Client: The target is a PDZ domain-containing protein from Bdelloidea: MALIPIVKVVDLYRHDQLEDGYGIEWIGDGNEGELRQETISVRSVQANCEHLPTQIRRSLSKILPGDVVVELNGVSTTNIGVREFIKNLKLSGSRVRIRLKSVVAVFSL

The starting binder is a nanobody: EVQLVESGGGLVQPGGSLRLSCAASGFNFEDYLMYWVRQAPGKGLEWVATIIGENENKYYVDSVKGRFTISRDNAKKSLYLQMNSLRAEDTAVYYCARQEPFSARNLRRSKANAYRGQGTLVTVSS

The two are predicted to dock like this:
């Protein structure tokens, strides 16, 4: 088993049936030891979305718990906290583009 | 049974080109996020490229940007890696990998799982 980092960009779409608009629970998670930076990551992705448009379901399926946000609509998020990130999401309208870092465990078949 | 079979590797001079192919079977290929990863002699596995959809959402490790192109043909259930301007440091076994689909039952995992084939050897000789 090998753990590798990858980068992905995902479009999220606002919908009335999605919790907090996009169906993603975000957390700030950066207080480790001496470091005071806050890492914005995905805690959970809403599960019961089978009645939503295909575009929305496909977007949500690309996001994993533990994914780390690094950009919102082309703007770096590495120097802001989760509270400011959520505020910026709410101001971004019906579609947002998010750059994520993901860690993938690779196994042989 | 799920299978991923890589091909197209070989010996090539620096500056040359190769096109790798990955034939997928035993699953609905179009539903899966796919990767190319590689392992150089004596080194760990390195992510090379990701493709999410057929025409967009392609991402690369910095060392291959502008030289490599990932693509897929969902009708042929195939993943490709076009490698141009090859360098000695590109020498590696190249694997295609599919990401295991996320489900509600996997909420405790903090990382994705991916499963790779047997690989194809690319040797770039000086």
């Amino acid at each position: 088993m090998a753990l590798i980092p990858i980068v992905k960009v995902v479009d999220l779409y606002r919908h009335d049936q999605l919790e907090d608009g996009y169906g993603i629970e975000w957390i700030g998670d950066g207080n480790e030891g001496e470091l005071r930076q806050e890492t914005i990551s995905v805690r959970s992705v809403q599960a019961n979305c089978e009645h939503l448009p295909t575009q929305i379901r496909r977007s949500l399926s690309k996001i994993l718990p533990g994914d780390v946000v690094v950009e919102l609509n082309g703007v770096s998020t590495t120097n802001i906290g989760v509270r400011e990130f959520i505020k910026n999401l709410k101001l971004s309208g019906s579609r947002v583009r998010i750059r994520l870092k993901s860690v993938v465990a690779v196994f042989s078949l | 049974e799920v299978q991923l079979v890589e091909s197209g590797g070989g010996l090539v001079q620096p500056g040359g080109s190769l096109r790798l192919s990955c034939a997928a079977s035993g699953f609905n290929f179009e539903d899966y996020l796919m990767y190319w990863v590689r392992q150089a002699p004596g080194k760990g596995l390195e992510w090379v490229a990701t493709i999410i959809g057929e025409n967009e959402n392609k991402y690369y490790v910095d060392s291959v940007k502008g030289r490599f192109t990932i693509s897929r043909d969902n009708a042929k259930k195939s993943l490709y890696l076009q490698m141009n301007s090859l360098r000695a440091e590109d020498t590696a076994v190249y694997y295609c990998a599919r990401q295991e689909p996320f489900s509600a039952r996997n909420l405790r995992r903090s990382k994705a799982n991916a499963y790779r084939g047997q690989g194809t050897l690319v040797t770039v000789s000086s």

How does it sit?

Consultant: Every complex here is a computer model, and every outcome a prediction rather than a measurement. Numbering is sequential along each chain. Binder residues Ala112, Ala114 and Arg116, around the end of CDR3, form backbone hydrogen bonds along the target's tail, between Val103 and Leu109. Framework Val37 and Trp47 cover target Ile4, while CDR2's Ile52 rests against target Lys62.

Client: What does A114R do?

Consultant: It ranks lower than the start. Ala114 pairs with the backbone of target Ala105 and Phe107, and arginine leaves no reliable pose. Its bulk may disturb that pairing.

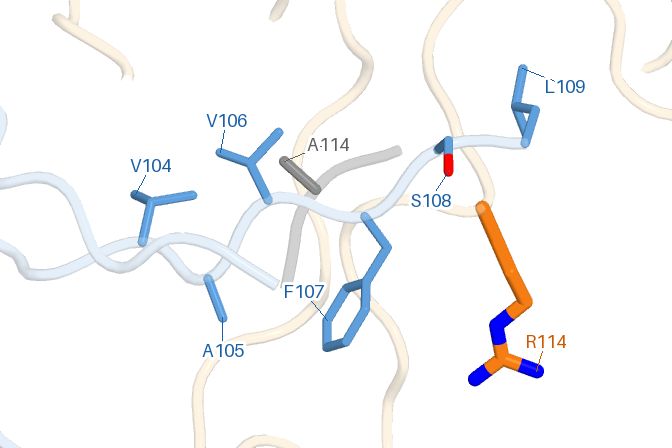
A114R overlaid on the earlier pose near target Ala105 and Phe107, with the old side chain gray, the new orange and the target blue. Dashes in these pictures mark polar contacts in a single prediction; the description keeps to bonds found in a majority of the models.

Client: And N57V, in CDR2?

Consultant: This also ranks lower. Asn57 only grazes target Val9, yet the valine design cannot be placed confidently. So slight a contact doesn't explain the result.

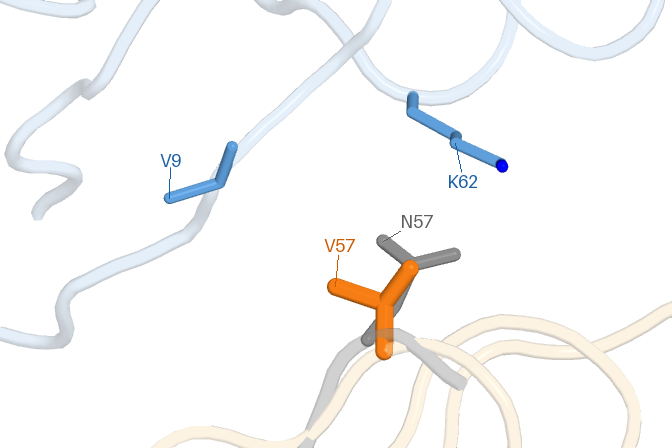
N57V overlaid on the earlier pose, with target Val9 and Lys62.

Client: What about A112V with N113K?

Consultant: The pair ranks lower. In CDR3, Ala112 nestles against target Leu64 and Val104, and Asn113 against target Phe107. The mutant has no dependable pose. Valine might crowd its site, but neither mutation is isolated here.

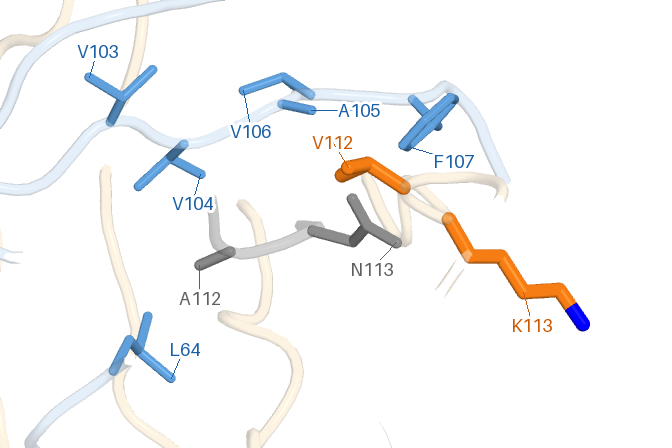
A112V and N113K overlaid on the earlier pose, with target Leu64, Val104 and Phe107.

Client: Y115R, further along CDR3?

Consultant: It ranks about level, so the start remains the current lead. Arginine lies against target Phe107 and Leu109 as tyrosine does, its long carbon chain perhaps standing in for the ring.

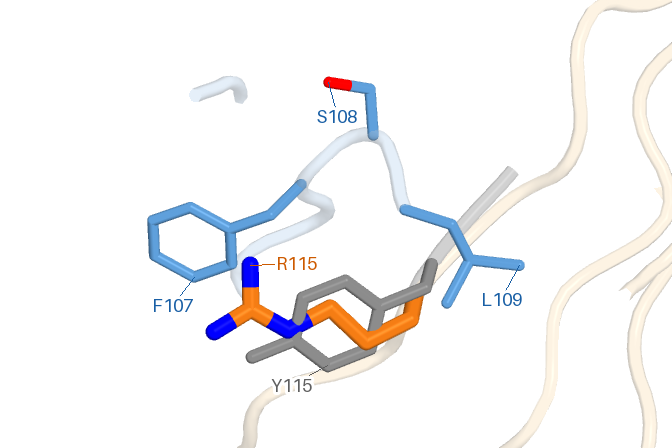
Y115R beside target Phe107 and Leu109.

Client: How about I52W with Q99L?

Consultant: That design ranks lower. Binder Ile52 contacts target Lys62, and CDR3's Gln99 skims target Leu64 and Val104. No trustworthy pose emerges afterward. Either added bulk or the lost polar group could be responsible.

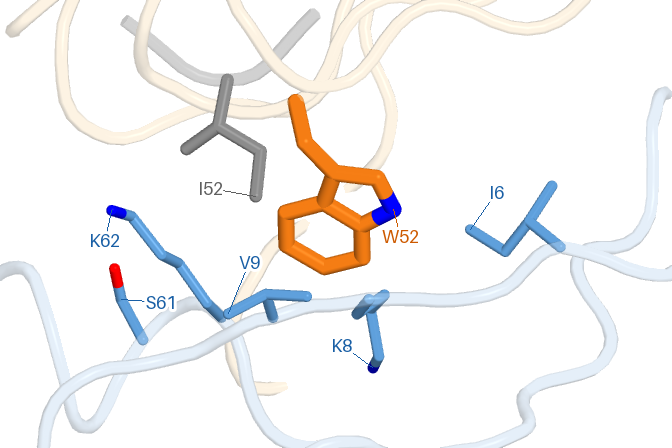
I52W with target Lys8, Val9 and Lys62.

Client: And L33D with N57D?

Consultant: This ranks far higher and becomes the current lead. In CDR1, Leu33 has no stable contact, whereas Asp33 forms a salt bridge with target Lys62. Asp57 trades a faint touch on target Val9 for a bridge to target Arg97. Binder Glu54 also bridges to Lys62, which Ile52 releases, and binder Thr50 hydrogen-bonds to the backbone of target Val7. Acids appear to complement this basic surface, though the credit can't be divided.

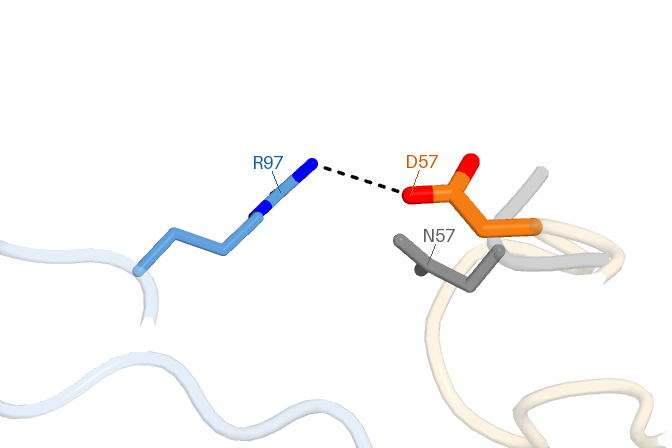
N57D and target Arg97, with the old binder overlaid on the new pose.

Client: From there, E54D with Q99R?

Consultant: It ranks far lower. The shorter Asp54 loses target Lys62, and Arg99 merely brushes target Leu64. The bridges from binder Asp33 and Asp57 vanish too. Reduced reach or a positive charge near target Lys8 could be the cause.

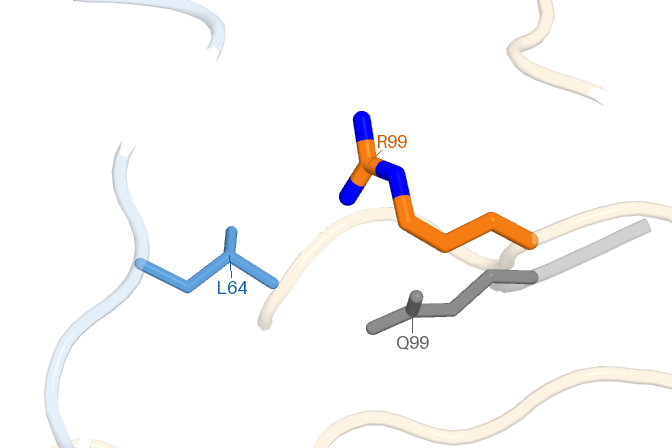
Q99R and target Leu64, with the old binder overlaid on the new pose.

Client: What about N113K alone?

Consultant: It ranks far higher and joins both aspartates in the current lead. Asn113 rests on target Phe107, while Lys113 only grazes target Val104 and Ala105. The pose shifts: binder Tyr35 meets target Lys8, binder Leu45 meets target Pro5, and framework Val2 and Leu4 leave target Leu109. The gain probably comes from this reseating, since lysine's own contacts explain little. Its earlier showing could reflect A112V or the absence of the aspartates.

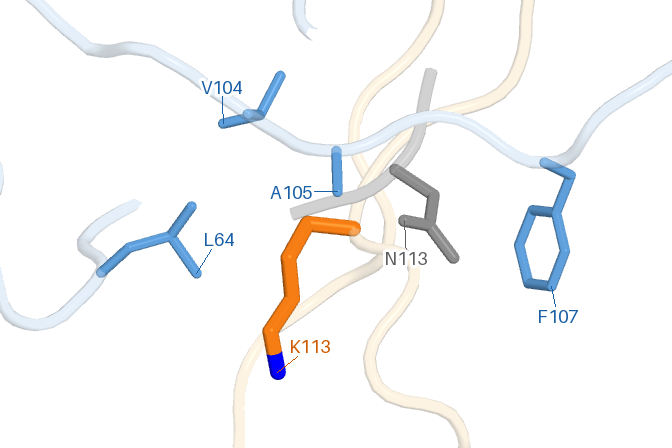
N113K with target Val104, Ala105 and Phe107.

Client: And reversing that charge with K113E?

Consultant: The design ranks far lower. Glu113 settles on target Phe107 and the framework returns to target Leu109, while binder Tyr35 and Gln99 lose their hold on target Lys8. This suggests lysine helps maintain the shifted arrangement.

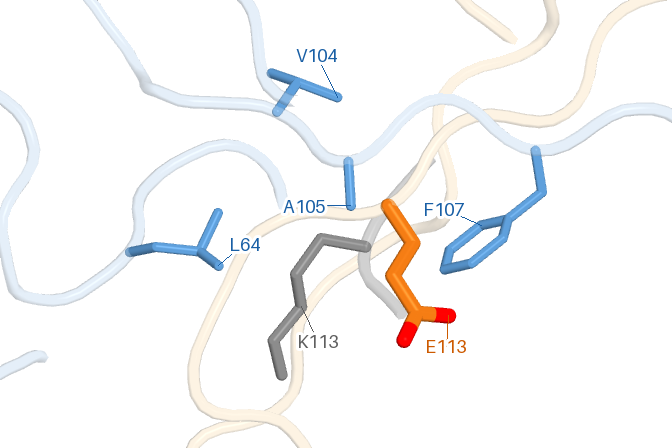
K113E with target Val104, Ala105 and Phe107.

Client: Y59F together with K113M?

Consultant: They rank far lower. In CDR2, Phe59 keeps tyrosine's contact with target Val9. Met113 gains backbone hydrogen bonds to target Ala105 and Phe107, but the binder moves and its Asp33 loses target Lys62. Gripping the tail may not compensate for that bridge, though either mutation could drive the change.

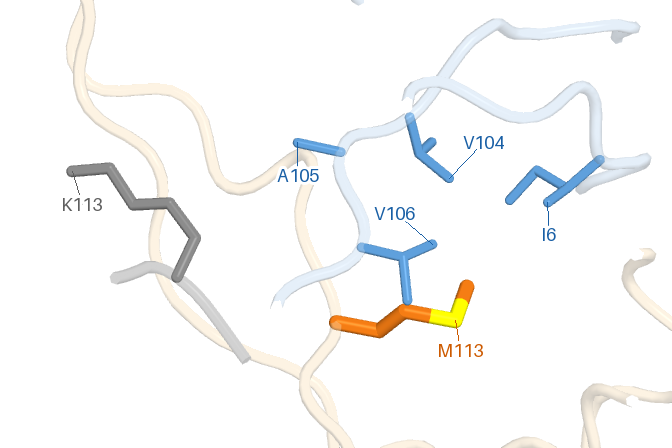
K113M near target Ala105 and Val106, with the old binder overlaid on the new pose.

Client: What does I52P do?

Consultant: Proline ranks far lower. Ile52 now only brushes target Val9 and Lys62, and Pro52 makes no lasting contact. The pose changes, and binder Glu54 stops packing against target Arg58. Proline may distort CDR2, which carries Glu54 and Asp57.

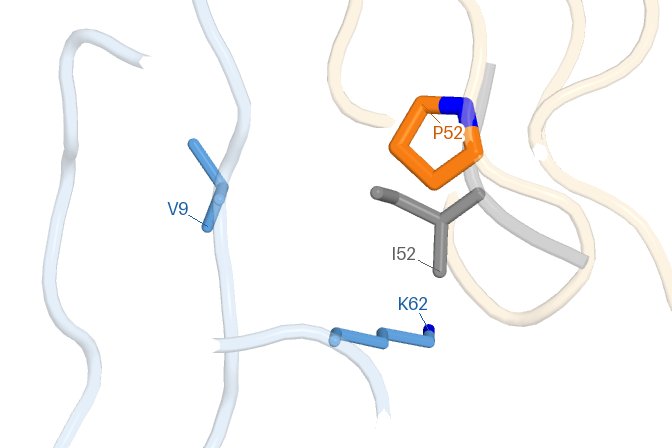
I52P with target Val9 and Lys62.

Client: How about T50L with F102I?

Consultant: That combination ranks far lower. Leu50 touches target Lys8 and Val9 but lacks threonine's hydroxyl, and the hydrogen bond to target Val7 goes. In CDR3, Ile102 keeps target Ser61 and Leu64 but loses target Val45 and Pro65, which the broader phenylalanine reaches. The binder shifts, and either loss could matter.

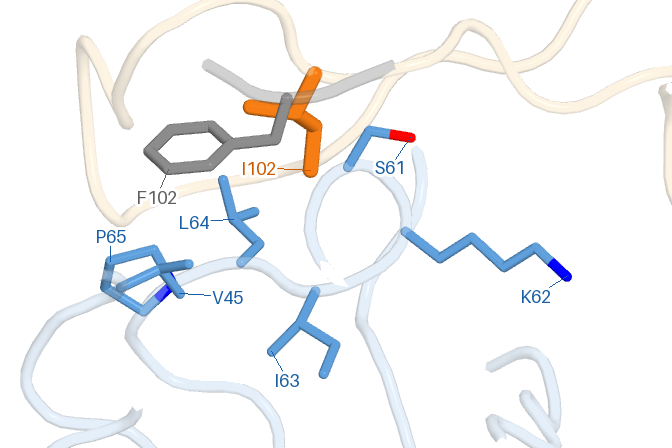
F102I with target Val45, Ser61, Leu64 and Pro65.

Client: And D33W with Y35D, both in CDR1?

Consultant: It ranks far lower, with no credible pose. The mutations remove the acid paired with target Lys62 and the ring lying against target Ile6 and Lys8. Their effects can't be separated.

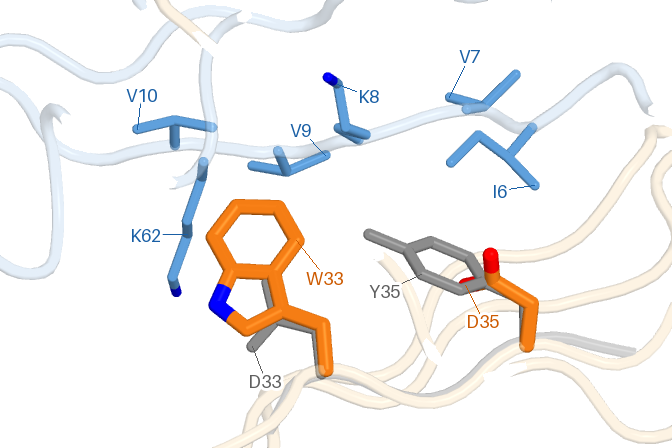
D33W and Y35D overlaid on the earlier pose, with target Ile6, Lys8 and Lys62.

Client: What about D33E?

Consultant: Glutamate ranks far lower despite keeping the charge. Asp33 bridges to target Lys62, but Glu33 finds no steady partner. The pose moves, and binder Thr50 loses its bond to target Val7. Side-chain length seems to matter here as well as charge.

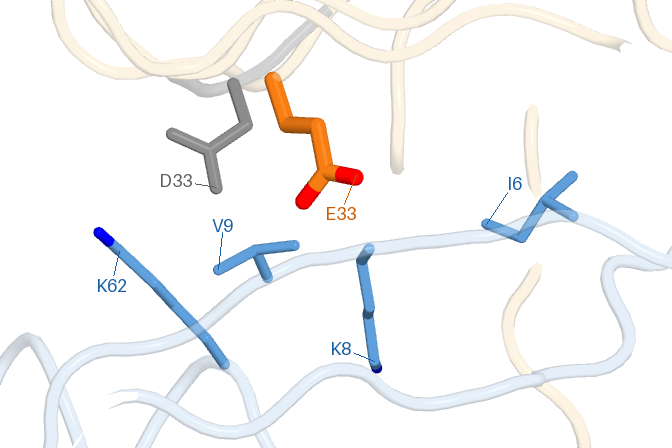
D33E with target Lys8 and Lys62.

Client: And Y59M?

Consultant: This design ranks far lower. Tyr59 rests on target Val9, while Met59 reaches target Val7 and Lys8 as well. However, the binder shifts, its Tyr35 losing target Lys8 and its Leu45 losing target Pro5. The flexible chain may gain local contact at the expense of the overall fit.

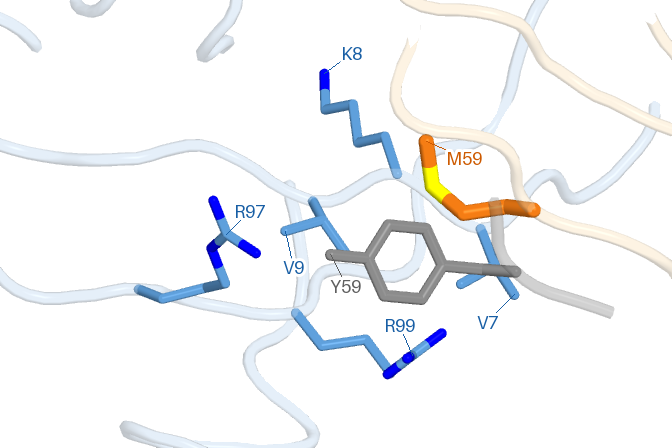
Y59M with target Val7, Lys8 and Val9.

Client: What happens with E54D and R105E?

Consultant: Together they rank far lower. Binder Glu54 bridges to target Arg58 and Lys62, and CDR3's Arg105 to target Glu50. Neither replacement holds a contact, and the pose shifts. Asp54 may be too short and Glu105 may be repelled by Glu50, but neither is tested alone.

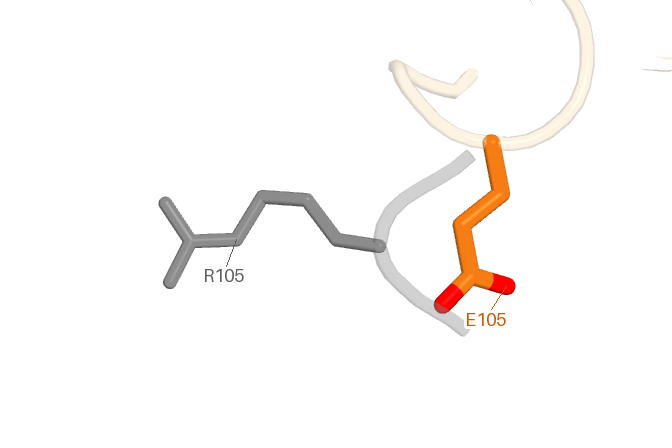
R105E, with the old binder overlaid on the new pose and no target residue near enough to draw.

Client: Which design is best overall?

Consultant: The one carrying L33D, N57D and N113K, which ranks far higher than the start and has a confidently predicted interface: EVQLVESGGGLVQPGGSLRLSCAASGFNFEDYDMYWVRQAPGKGLEWVATIIGENEDKYYVDSVKGRFTISRDNAKKSLYLQMNSLRAEDTAVYYCARQEPFSARNLRRSKAKAYRGQGTLVTVSS

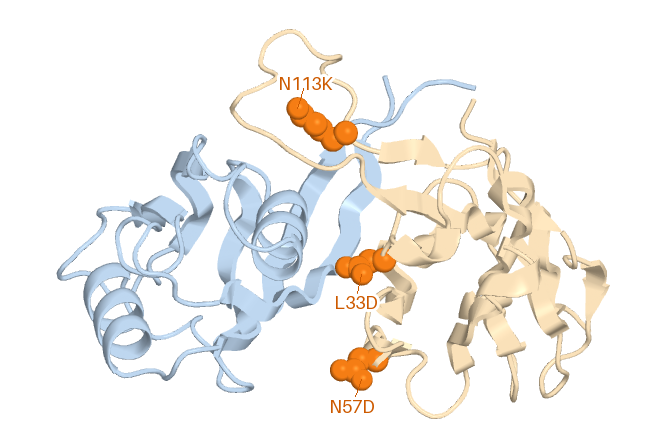
The whole complex, with the target pale blue, the binder pale orange and the side chains changed from the start as orange spheres.

Client: So what does this target want from a binder?

Consultant: The predictions favor charges placed within reach of their partners: binder Asp33 at target Lys62, Glu54 at target Arg58 and Lys62, Asp57 at target Arg97, and Arg105 at target Glu50. They also favor lysine at binder position 113, apparently for its effect on the pose.

Around those charges, the preferred design lays Tyr35, Leu45, Trp47 and Tyr59 along the target strand from Ile4 to Val9, with hydrogen bonds from binder Thr50 and Gln99. Its aromatic Phe102 covers target Val45, Leu64 and Pro65, and its small Ala114 pairs with the tail's backbone.

Single mutations argue against glutamate at binder position 33 or 113, proline at 52, valine at 57, methionine at 59 and arginine at 114. Shortening Glu54 looks unfavorable too, though only paired mutations test it. Extra local contact is not predicted to help when the binder loses its seating elsewhere.